# Side-chain replacements in a minibinder against a bacterial acyl-CoA-binding protein

The starting design was a 90-residue minibinder that lay against a bacterial acyl-CoA-binding protein through its first two helices and the loop between them. All structures and reported effects on binding came from computation, not experiment.

Target sequence: MSDLASLFQTAQDEVVKLNDAPDVQTKLKLYALFKQASEGDVSGDRPGAINFVAQAKYDAWAKLKGVSSDGAKQQYIDLVEELKRNDS

Starting design: SLSSEDVDRLLDEIYDGFINEFDKAKEEFKEAGELDDEMLEWLKTLIVKNAHQLAEELVEELVEKSGLSEDTIREKFKKLVERIKKKINQ

Predicted complex (target, then binder):
């Protein structure tokens, strides 16, 4: 089992244990990093304006186009470590 | 042209679409480990805002195609939004 895969899983477990939950925008970024790590670049066209939830998910994920799976895992880990440093 | 029943059927399809998107987003955020009370409330708020915006975009077309009054069409959309709110808050 690679160290990066284990660290990524540990970060996922740790983010739910924070005393101060991340704000919605940070959670959306964590979601997007998870999707990029798991599935790669977002696929398909940007959802039409009539689907606000789908657009928000798509747009967060699209910001990560070109980031490798390992790069996304590392960014996820780094973000969780920053959140831990700021946790009260 | 659309009957009142045709409009109701369209609104039922729109309702199903919103509920399906809400359920899908909940599952995706849960799988990613990011679903908590604040994220859930954000999803609910965004779904309701989306339903209101769609209603405003469709009123004129549905009035034109159905011949029903604007007040009738707006009341149907009001009921649709209330159905969505009730369902997602269960």
């Amino acid at each position: 089992m690679s160290d990066l895969a284990s660290l990524f899983q540990t970060a996922q477990d740790e983010v739910v244990k924070l005393n101060d939950a991340p704000d919605v925008q940070t959670k959306l970024k964590l979601y997007a990093l998870f999707k990029q790590a798991s599935e790669g670049d977002v696929s398909g066209d940007r959802p039409g304006a009539i689907n606000f939830v789908a657009q928000a998910k798509y747009d967060a994920w699209a910001k990560l186009k070109g980031v490798s799976s390992d790069g996304a895992k590392q960014q996820y880990i780094d973000l969780v470590e920053e959140l831990k440093r700021n946790d009260s | 042209s659309l009957s009142s029943e045709d409009v109701d059927r369209l609104l039922d399809e729109i309702y199903d679409g919103f509920i399906n998107e809400f359920d899908k987003a909940k599952e995706e955020f849960k799988e990613a480990g990011e679903l908590d009370d604040e994220m859930l409330e954000w999803l609910k708020t965004l779904i309701v805002k989306n339903a209101h915006q769609l209603a405003e975009e469709l009123v004129e077309e549905l009035v034109e195609k159905s011949g029903l009054s604007e007040d009738t069409i707006r009341e149907k959309f009001k009921k649709l939004v209330e159905r969505i709110k009730k369902k997602i808050n269960q």

The binder's first helix reached the target's Leu28, Tyr31 and Phe34 and formed salt bridges with its Lys57, while the binder's Asp36 and Glu38 paired with the target's Lys27. The second helix ran across the target's Val24, Ile50, Phe52, Val53 and Ala56.

## Step 1: L46M

The binder's Leu46, in the second helix, rested against the target's Phe52 and Val53. According to the prediction, the L46M variant bound about as well as the starting design, and it was not kept. Methionine retained Phe52 but lost Val53, suggesting some latitude among hydrophobic side chains of this size.

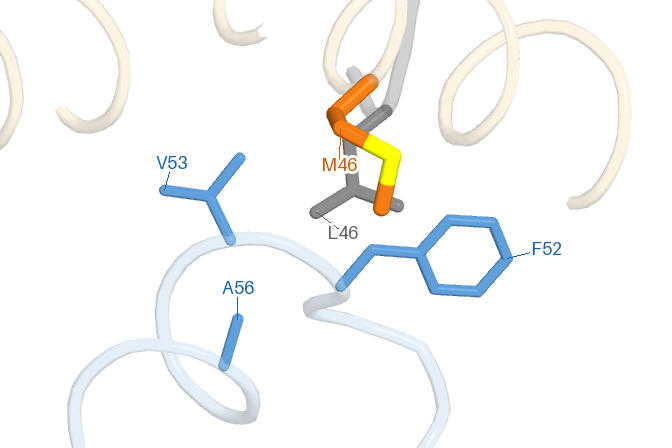
L46M beside the target's Phe52, Val53 and Ala56, with the old side chain gray, the new one orange and target residues blue. Only one of the repeated predictions is pictured each time, with dashes for its possible hydrogen bonds; the discussion ignores those that don't recur across predictions.

## Step 2: N50F

The binder's Asn50, a turn further along, hydrogen-bonded to the backbone of the target's Ile50 and Phe52 and also leaned on Phe52. N50F was predicted to destabilize the complex and was dropped. The variant could not be placed reliably on the target. Phenylalanine has no side-chain donor or acceptor, so the loss of the hydrogen bonds was a likely cause.

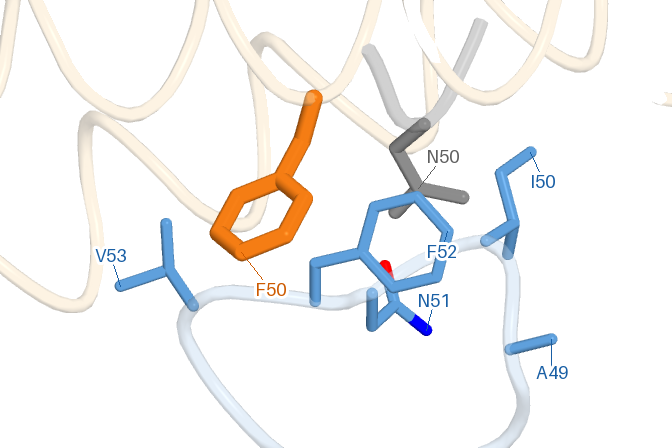
N50F with the target's Ala49, Ile50, Asn51, Phe52 and Val53.

## Step 3: L54K

The binder's Leu54, also in the second helix, touched Ile50 in a target loop. The L54K variant performed worse in the model than the starting design and was set aside. No dependable binding arrangement emerged, perhaps because a charged, flexible lysine made a poor cover for isoleucine.

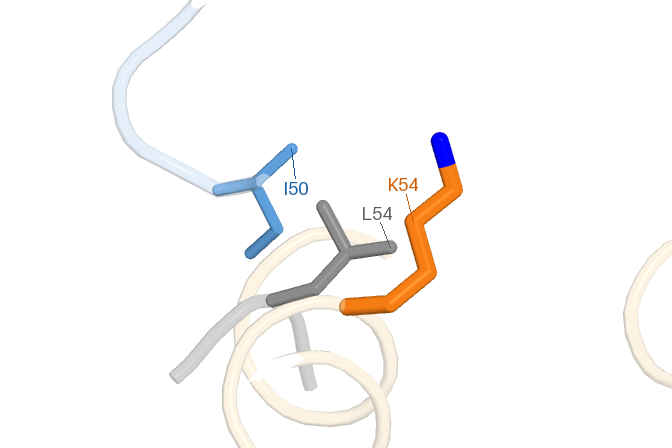
L54K next to the target's Ile50.

## Step 4: N50Y

Tyrosine replaced the binder's Asn50, the residue hydrogen-bonded to the target's backbone at Ile50 and Phe52. Modelled in complex, the N50Y variant was seemingly a weaker binder, so asparagine stayed. Its position on the target was uncertain. Tyrosine can form hydrogen bonds, but its hydroxyl sits beyond a bulky ring and probably could not stand in for the compact amide.

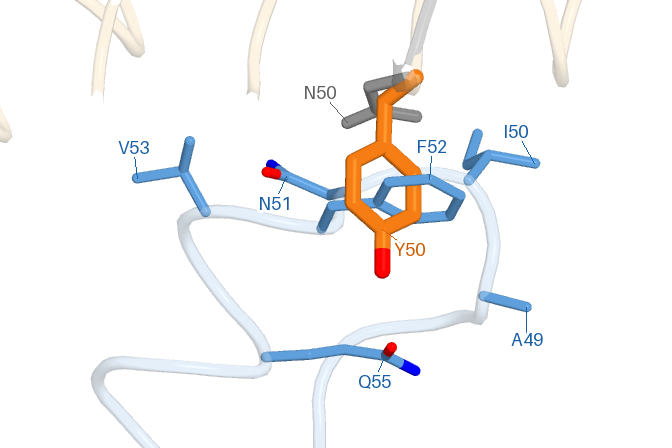
N50Y laid onto the earlier design's pose, with the target's Ala49 through Val53 and Gln55.

## Step 5: I47A

The binder's Ile47, in the second helix, lay against the target's Val53. According to the prediction, I47A made the binder far better at holding the target, and the variant became the best design so far.

The binder shifted on the target. Ala47 now met the target's Phe52, and the binder's Phe18 gained contacts with the target's Ala49, Ile50 and Phe52. The binder's Glu21 left the target's Val53, and both it and the binder's Glu28 lost their salt bridges to Lys57. The smaller side chain probably made room for the Phe52 ring, allowing a hydrophobic fit that outweighed the lost charge pairs.

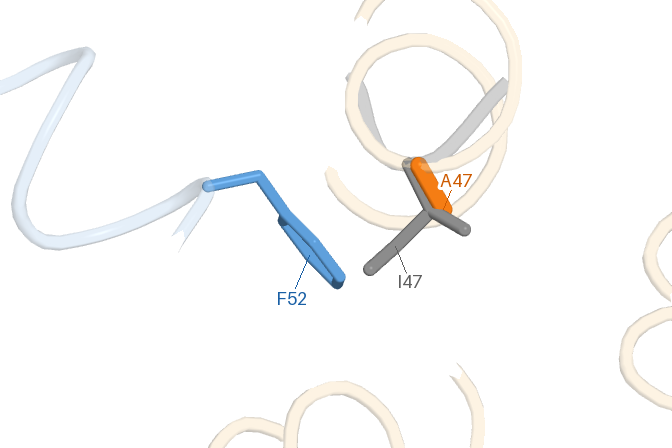
I47A beside the target's Phe52, with the old binder laid onto the new pose.

## Step 6: F29Y

After the shift, the binder's Phe29, in the first helix, had no consistent contact with the target. The F29Y variant was predicted to bind better than the best design so far and took its place, carrying I47A along. Tyr29 only grazed the target's Val53 and Lys57. A hydroxyl might suit a partly exposed edge, but such light contacts did not explain the gain.

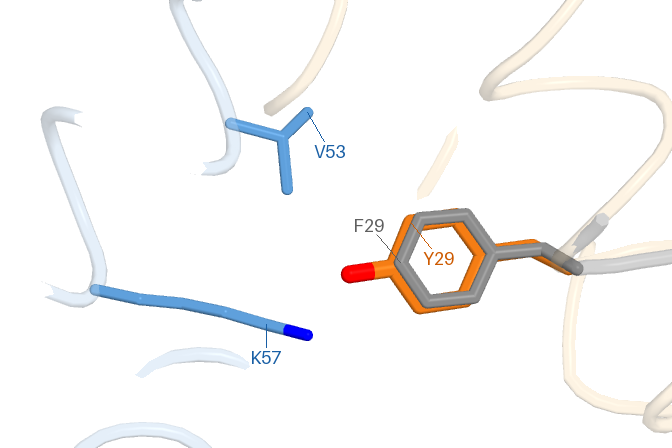
F29Y near the target's Val53 and Lys57.

## Step 7: I14V

The binder's Ile14, in the first helix, just brushed the target's Ile50. I14V left the computed stability of the complex essentially unchanged and was not adopted. Valine made the same faint contact, so the missing carbon apparently contributed little.

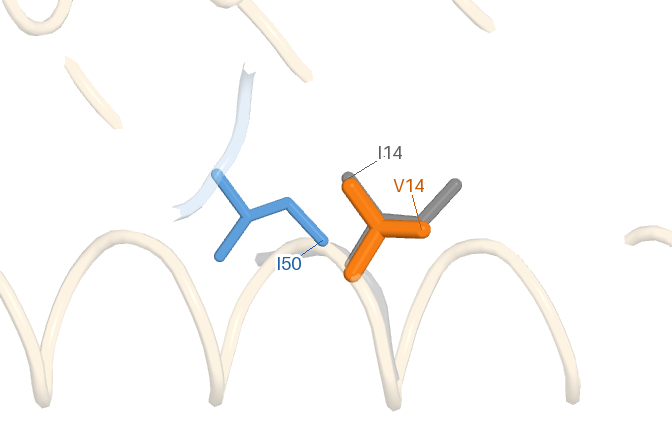
I14V near the target's Ile50.

## Step 8: E60D

The binder's Glu60, further along the second helix, had no lasting contact with the target. In the prediction, the E60D variant performed on par with the best design so far, which stood. Aspartate also stayed clear of the target, and shortening an acid outside the interface presumably mattered little.

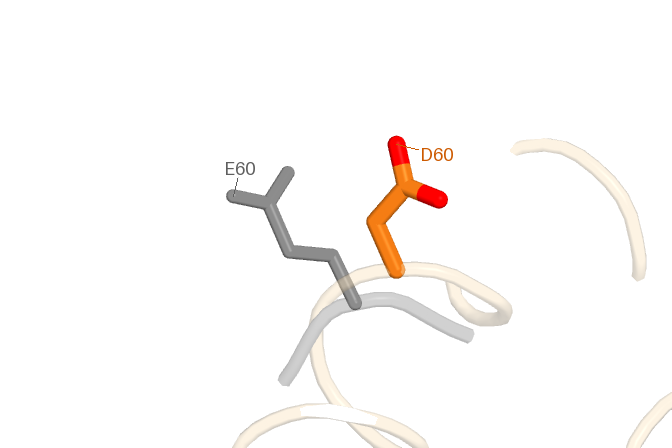
E60D, with no target residue close enough to be drawn.

## Step 9: E21F

The binder's Glu21, in the first helix, now rested on the target's Phe52. Modelled with the target, the E21F variant seemed no different as a binder and was not retained. Phenylalanine reached the target's Ile50 and Asn51 as well as Phe52, but the broader contact brought no evident benefit.

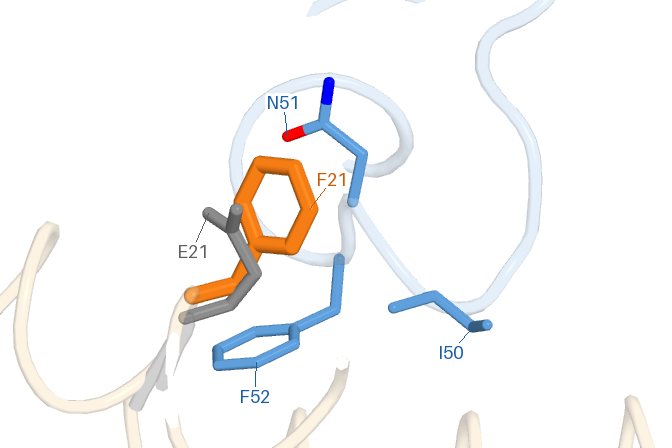
E21F with the target's Ile50, Asn51 and Phe52.

## Step 10: A47E

The binder's Ala47 sat against the ring of the target's Phe52. According to the prediction, A47E made the binder much worse at holding the target, and alanine remained. The model found no convincing placement for the variant. Glutamate probably crowded the ring and brought charge into a nonpolar pocket. Together with the isoleucine comparison, this pointed to a need for a small side chain.

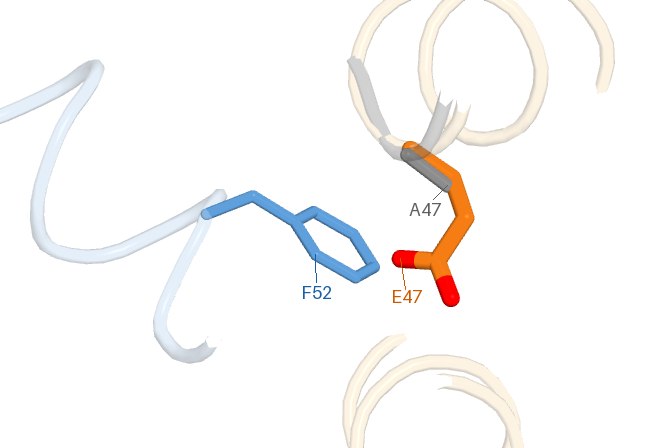
A47E laid onto the earlier design's pose, beside the target's Phe52.

## Step 11: F22I

The binder's Phe22, in the first helix, also bordered the target's Phe52. The F22I variant was predicted to bind less well than the best design so far and was discarded. Isoleucine still touched Phe52, so the contact list gave no reason, though a flat aromatic ring may have fitted more closely than a branched chain.

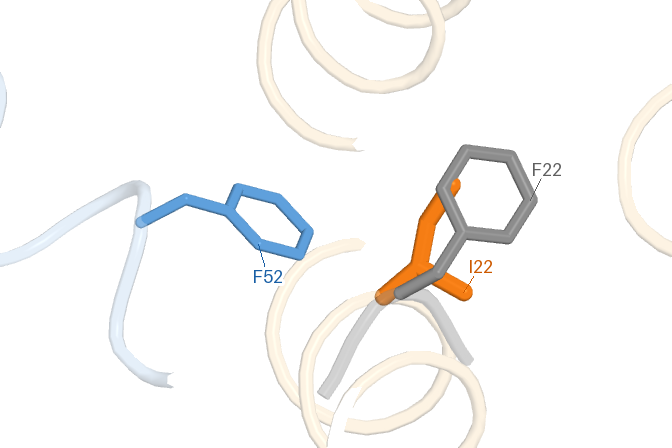
F22I beside the target's Phe52.

## Step 12: E21I

Isoleucine replaced the binder's Glu21, which lay on the target's Phe52. E21I had no appreciable effect on the modelled stability of the complex, and glutamate stayed. Ile21 contacted the target's Ile50 and Phe52. With acidic, aromatic and aliphatic residues all faring alike, this looked like a tolerant position at the rim.

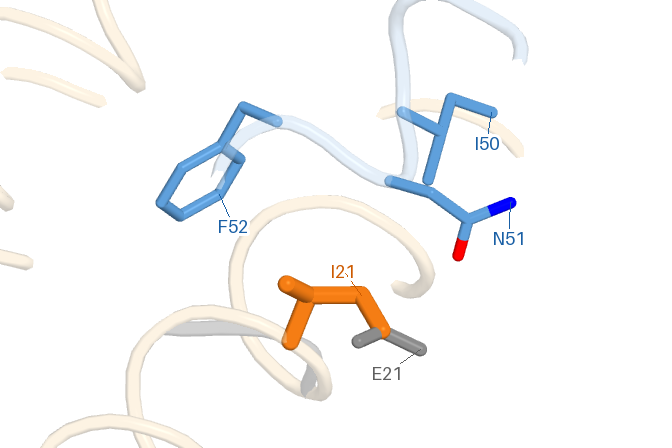
E21I with the target's Ile50, Asn51 and Phe52.

## Step 13: W42L

The binder's Trp42, in the second helix, spanned the target's Val24 and Ala56. The W42L variant performed far worse in the prediction than the best design so far and was rejected. Leucine kept Val24 but lost Ala56. The broad indole was probably needed to bridge these two helical parts of the target.

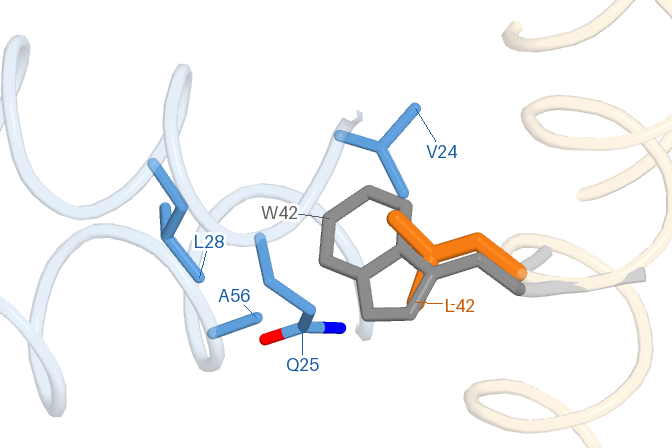
W42L with the target's Val24, Gln25, Leu28 and Ala56.

## Step 14: M39Y

The binder's Met39, near the start of the second helix, pressed on the target's Val24. In the modelled complex, the M39Y variant appeared to be a weaker binder and was not carried forward. Tyrosine touched Val24 too, leaving the decline unexplained by contacts alone. A rigid ring may have adapted less readily than flexible methionine.

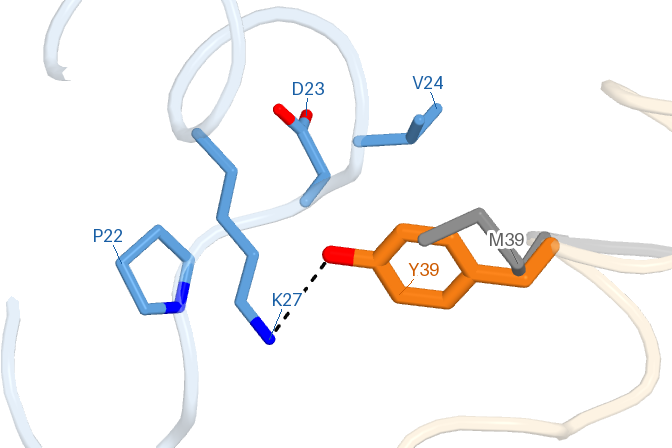
M39Y with the target's Pro22, Asp23, Val24 and Lys27.

## Step 15: N50W

In the shifted arrangement, the binder's Asn50 hydrogen-bonded to the target's Ala49 backbone and to Gln55, while nestling against Ala49 and Phe52. According to the prediction, N50W greatly weakened the binder's hold, and it was dropped. The variant had no reliable placement. As with the other aromatics, the likely problem was bulk in place of a well-positioned amide.

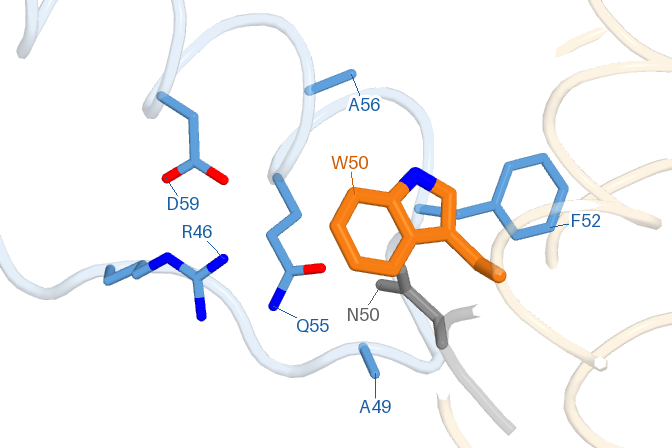
N50W with the target's Arg46, Ala49, Phe52, Gln55, Ala56 and Asp59.

## Step 16: N50S

Serine replaced the binder's Asn50, with its hydrogen bonds to the target's Ala49 backbone and Gln55. The N50S variant was predicted to bind worse than the best design so far and was not kept. Serine still touched Ala49 and Phe52 but made neither hydrogen bond, probably for lack of reach. Bulk alone therefore seemed insufficient to explain this position's sensitivity.

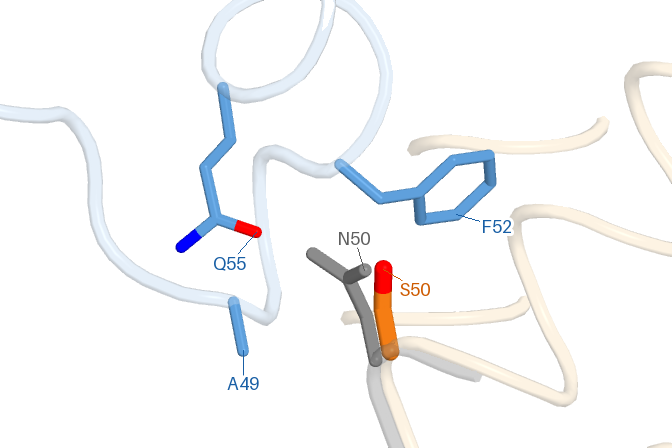
N50S with the target's Ala49, Phe52 and Gln55.

## The final design and what the target favored

The best design overall combined I47A and F29Y. It was predicted to bind far better than the start, and its interface was modelled with confidence.

Final design: SLSSEDVDRLLDEIYDGFINEFDKAKEEYKEAGELDDEMLEWLKTLAVKNAHQLAEELVEELVEKSGLSEDTIREKFKKLVERIKKKINQ

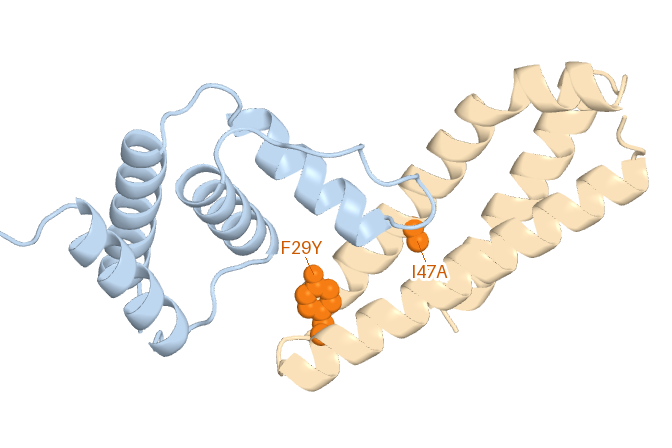
The whole final complex, with the target pale blue, the binder pale orange and the side chains that differ from the start as orange spheres.

The predictions favored a hydrophobic pocket around the target's Phe52, lined by the binder's Phe18, Phe22 and Leu46, with a small alanine at binder position 47. Beside it, they favored asparagine at binder position 50 for hydrogen bonds to the target's Ala49 backbone and Gln55. The binder's Trp42 bridged the target's Val24 and Ala56, its Met39 added cover for Val24, and its Leu54 lay over Ala49 and Ile50. Tyrosine was preferred at binder position 29, for unclear reasons.

Binder positions 14, 21, 46 and 60 tolerated the replacements tried, without gain. The predictions argued against larger or charged residues at binder position 47, aromatics or serine at 50, lysine at 54, tyrosine at 39, and aliphatic substitutes for the rings at 22 and 42.